Interviewer: The target is an NTP transferase domain-containing protein from Thalassotalea.

Target sequence: MRGNNTCLGVVLAGGLSSRMGQNKAQLLHPKQQNMLSFSSALLTDVGVDGVVQSIGYNTQPTGANQIADKYPNLGPLGGIATVFETTPHVHSYLILPVDLPLLSAQCLSQLKQVGQLSQMACHFSDHYLPLYLPRTAMTELFFQNLKTSQANASKLTTKKDKSLSIRQLLKQIQHRAIGLDRAHQQQLFNCNTAEQWQQATNQLTLRVNDYE

Starting binder: SLRARVLRFLRELRRAIRRFLAEAGDDDEIRNYLRLADILLERVRYSPDEFIEGLARQAIFVRRRFERARRRRQ

Designer: Every structure and outcome here is a computed prediction, not a measurement.

Interviewer: The first round is R43Q. On the binder's second helix, R43 rests against target A137 and forms a salt bridge with E140. True or false: the variant and the starting design bind about equally?

Designer: False; it is predicted to bind worse, and has no reliable pose. Glutamine is shorter and neutral, so losing the charge pairing with E140 is the likely cost.

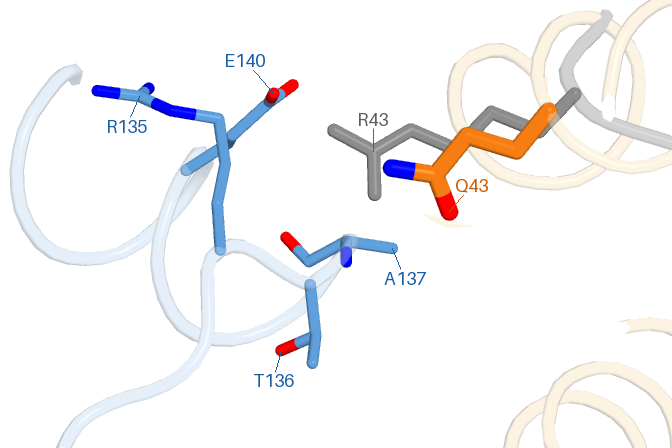
R43Q near target A137 and E140, with the old side chain gray, the new one orange and target residues blue. Throughout, dashed lines are the polar contacts of just the one model drawn; the discussion ignores those that don't recur across predictions.

Interviewer: Binder N32, on the same helix, touches target L141 and hydrogen-bonds to N145. Tell me whether N32Y affects binding.

Designer: It doesn't appear to in the prediction, so the start remains the running best. Tyrosine keeps the L141 contact without the hydrogen bond; perhaps its larger surface compensates.

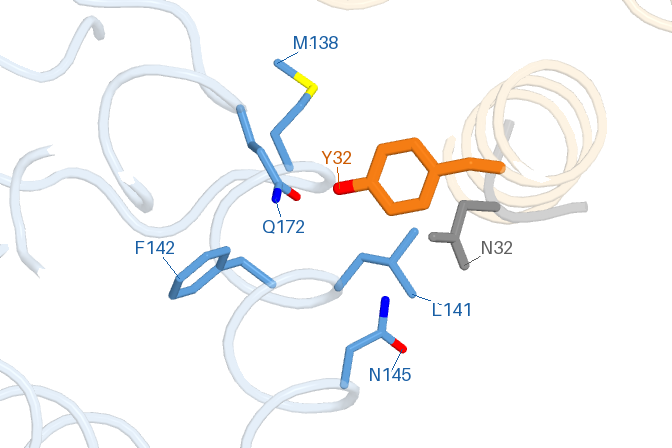
N32Y beside target L141 and N145.

Interviewer: On the third helix, binder Q58 lies against target T136 and M138 and hydrogen-bonds to the A137 backbone. What does Q58V do to the favourability of binding?

Designer: Predicted favourability goes down, and the placement becomes uncertain. Short, branched valine probably cannot match glutamine's reach, and its side chain cannot hydrogen-bond.

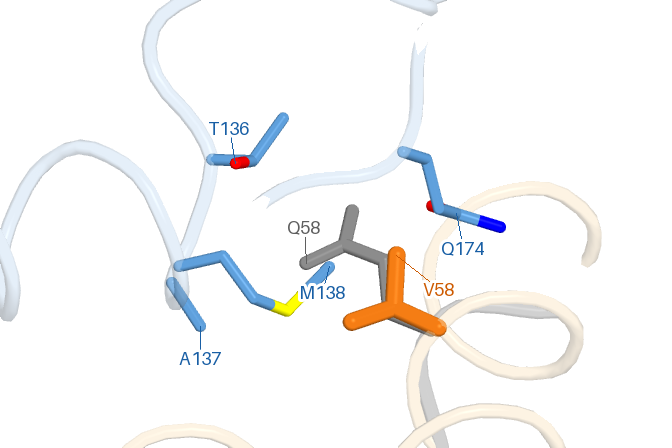
Q58V laid onto the earlier pose, near target T136, A137 and M138.

Interviewer: Binder R57 only grazes target S118 and Q174. Does R57E leave binding intact?

Designer: No, it impairs predicted binding, leaving no dependable pose. Such faint contacts don't explain that, though a negative charge may be unwelcome here.

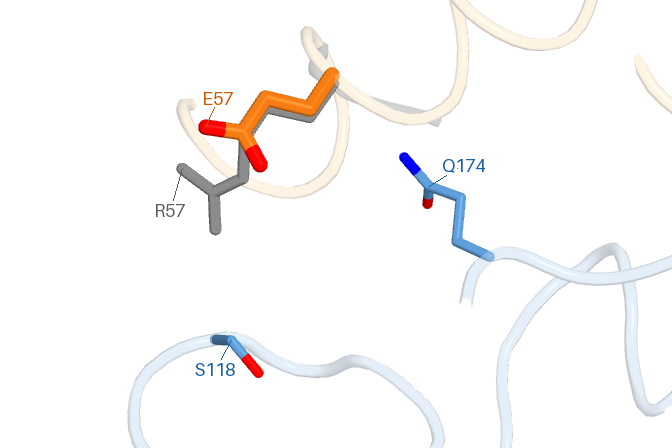
R57E near target S118 and Q174.

Interviewer: Next come E50D and F61G together, on the third helix. Binder E50 forms a salt bridge with target R2, while F61 nestles against M138, I173 and Q174. Would the variant lose grip?

Designer: Yes, its modelled grip loosens and its position is unclear. Removing a ring from a partly hydrophobic patch could be costly, but this round cannot separate the edits.

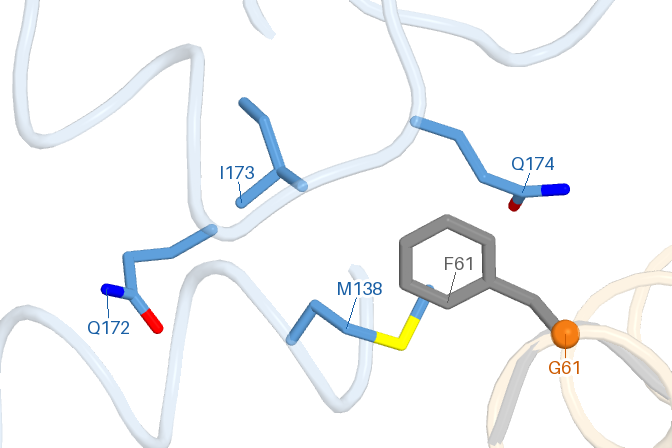
F61G laid onto the earlier pose, near target M138, I173 and Q174.

Interviewer: Binder L36, on the second helix, contacts target A137, M138 and L141. What would you expect from L36I?

Designer: Expect weaker binding, with no trustworthy pose. Isoleucine is equally greasy but branches nearer the backbone, so shape seems to matter here.

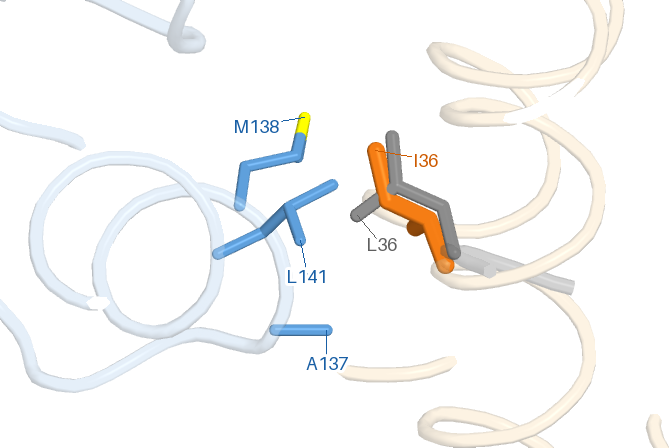
L36I beside target A137, M138 and L141.

Interviewer: E50D returns, now with R65N. Binder E50 pairs with target R2, and R65 hydrogen-bonds to the K171 backbone. True or false: this variant and the running best bind about equally?

Designer: True, as predicted; neither edit is kept. D50 touches R2 and hydrogen-bonds to the G3 backbone, N65 has no lasting contact, and binder N32 loses its bond to N145. The new bond may offset the losses.

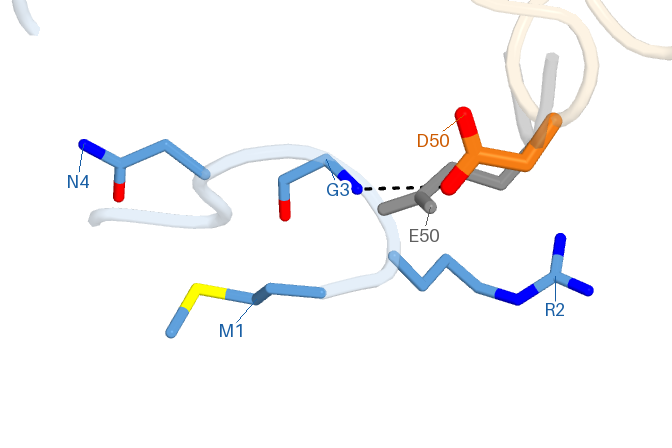
E50D near target R2 and G3.

Interviewer: Binder D49, on the third helix, has no stable target contact, and R57 brushes target S118 and Q174. Do D49E and R57N together affect binding?

Designer: They seem to: predicted binding improves, making this the running best. E49 still has no stable contact and N57 merely skims Q174, so the contacts don't explain the gain, and neither edit can claim it alone.

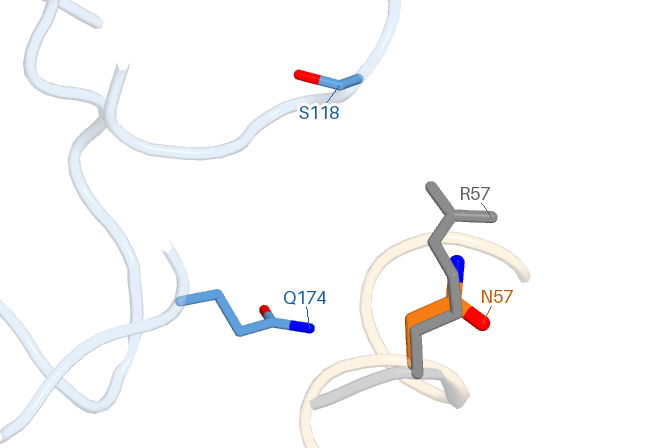
R57N near target S118 and Q174.

Interviewer: In that design, binder R35 lightly touches target L141 and N145, while F61 sits against M138, Q172, I173 and Q174. How do R35N and F61Y together affect the favourability of binding?

Designer: It falls sharply in the prediction, and no pose is convincing. Tyrosine's hydroxyl might be awkward to bury, or asparagine too short; either edit could be responsible.

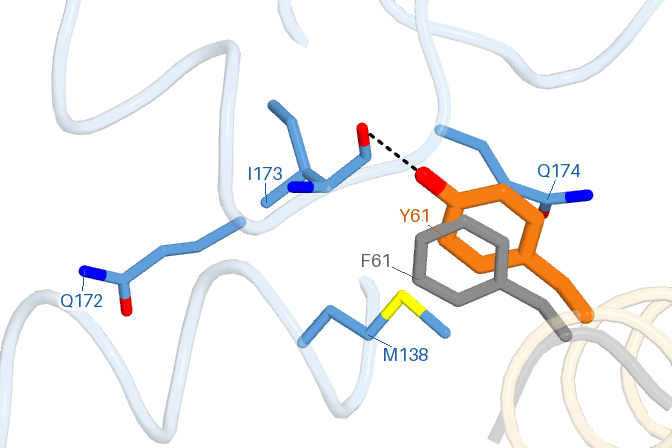
F61Y beside target M138, Q172, I173 and Q174.

Interviewer: Binder N32 touches target L141 and bonds to N145, and I39, further along the helix, touches A137. Does combining N32D and I39M leave binding intact?

Designer: Yes, and predicted binding improves greatly, so both join the running best. D32 and M39 keep the same partners, while binder Q58 loses its bond to the A137 backbone. Aspartate may accept a hydrogen bond better, or flexible methionine fit more snugly, but the contacts don't settle it.

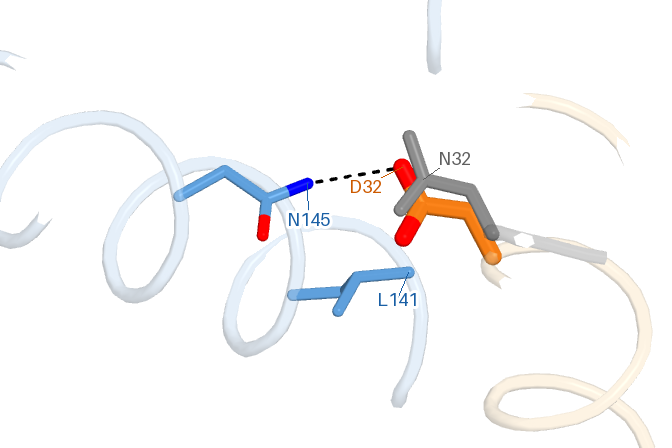
N32D beside target L141 and N145.

Interviewer: Binder E50 now only just reaches target R2. Would E50I loosen the grip?

Designer: Yes, the computed grip loosens. I50 finds no lasting partner. An acid may help through longer-range attraction to R2, which would fit aspartate being tolerated earlier.

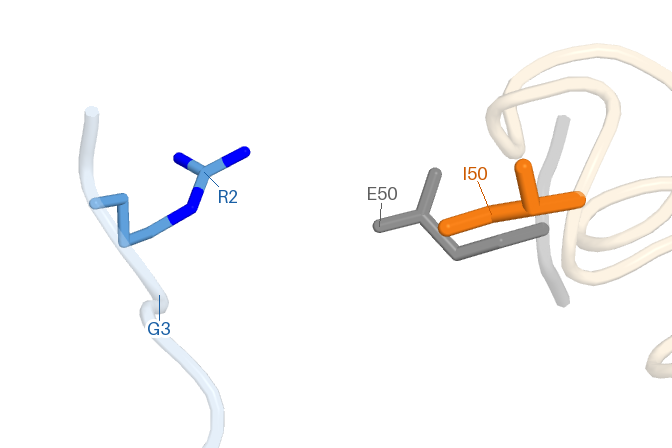
E50I near target R2 and G3.

Interviewer: Binder F51 rests on target G3, and F61 on M138 and Q172 to Q174. What would you expect from F51S with F61R?

Designer: Expect much weaker binding. The binder adopts a different pose, where neither new residue holds a target contact. Replacing both rings with polar side chains probably removes hydrophobic anchoring, though their shares are unknown.

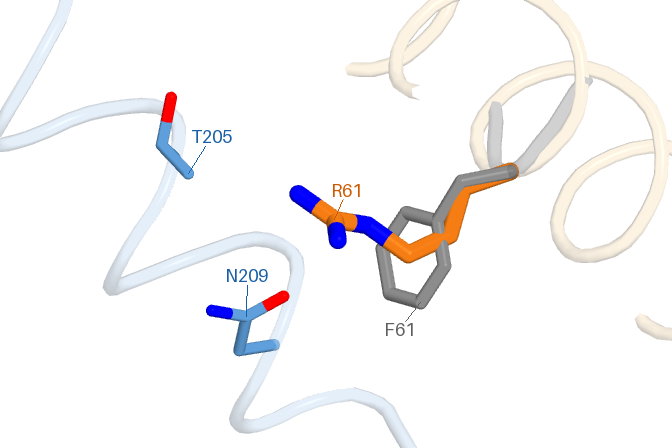
F61R, with the old binder laid onto the new pose, near target T205 and N209.

Interviewer: Now F61G comes alone, removing the binder's ring from that M138 patch. True or false: it binds about as well as the running best?

Designer: False; predicted binding is far worse, without a settled pose. This isolates position 61. Glycine leaves the patch uncovered and may also destabilize the helix.

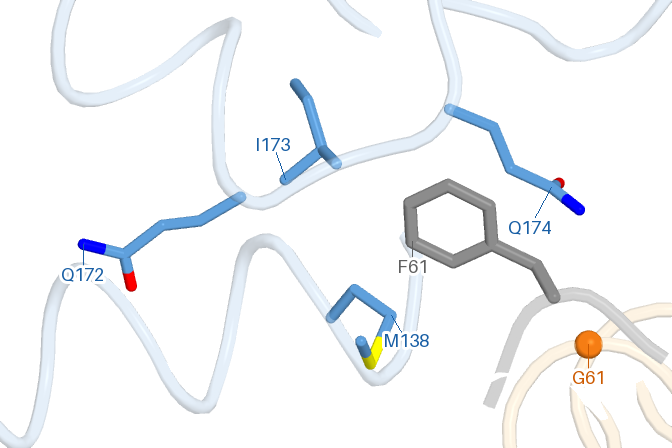
F61G near target M138, Q172, I173 and Q174.

Interviewer: Tell me whether F61W, facing those same target residues, affects binding.

Designer: It seems to: modelled binding improves, and this becomes the running best. W61 keeps phenylalanine's partners, and its broader ring probably covers them more fully.

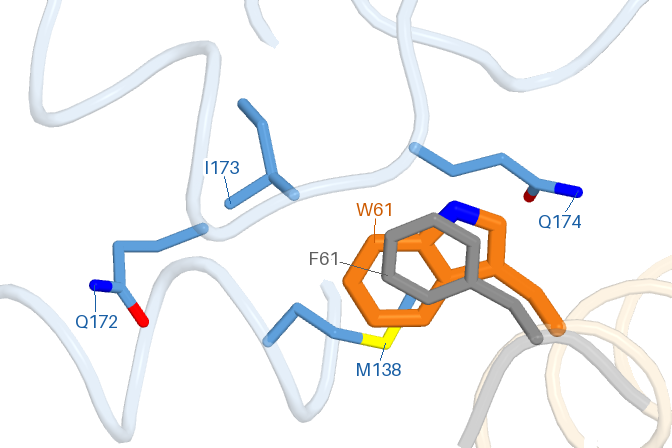
F61W against target M138, Q172, I173 and Q174.

Interviewer: Binder R43 touches target T136 and A137 and pairs with E140, while Q58 touches T136 and M138. What do R43H and Q58Y together do to the favourability of binding?

Designer: Predicted favourability drops steeply, with no reliable placement. Histidine is shorter and mostly neutral, likely forfeiting the salt bridge, and tyrosine may crowd its site. Neither can be singled out.

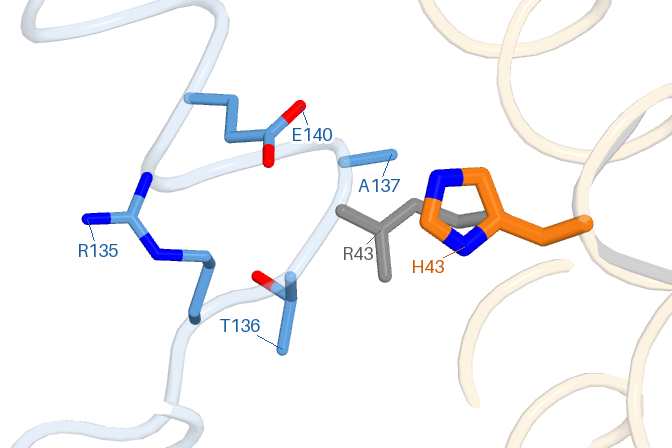
R43H laid onto the earlier pose, near target T136, A137 and E140.

Interviewer: Which design is best overall?

Designer: The one carrying N32D, I39M, D49E, R57N and F61W. It is predicted to bind far better than the start, with a confidently modelled interface.

Final binder: SLRARVLRFLRELRRAIRRFLAEAGDDDEIRDYLRLADMLLERVRYSPEEFIEGLANQAIWVRRRFERARRRRQ

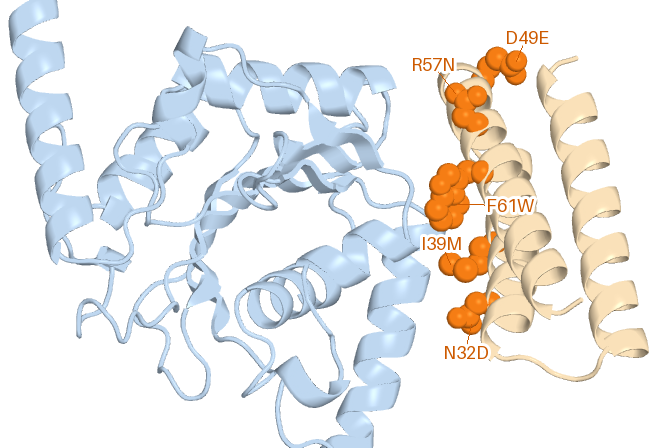
The final complex, with the target pale blue, the binder pale orange and side chains that differ from the start as orange spheres.

Interviewer: What does this target want from a binder?

Designer: The predictions favor hydrophobic cover over target A137, M138 and L141, supplied by binder L36, M39 and L40. They favor a large aromatic at 61, tryptophan over phenylalanine, against M138 and Q172 to Q174. They also favor arginine at 43 for target E140, glutamine at 58 beside T136, and an acid at 50 near R2. Binder position 32 is more tolerant, and D32, M39, E49 and N57 are supported only in their pairs.

On these predictions, avoid glycine at 61, glutamine at 43, glutamate at 57, and side chains that branch near the backbone at 36, 50 or 58.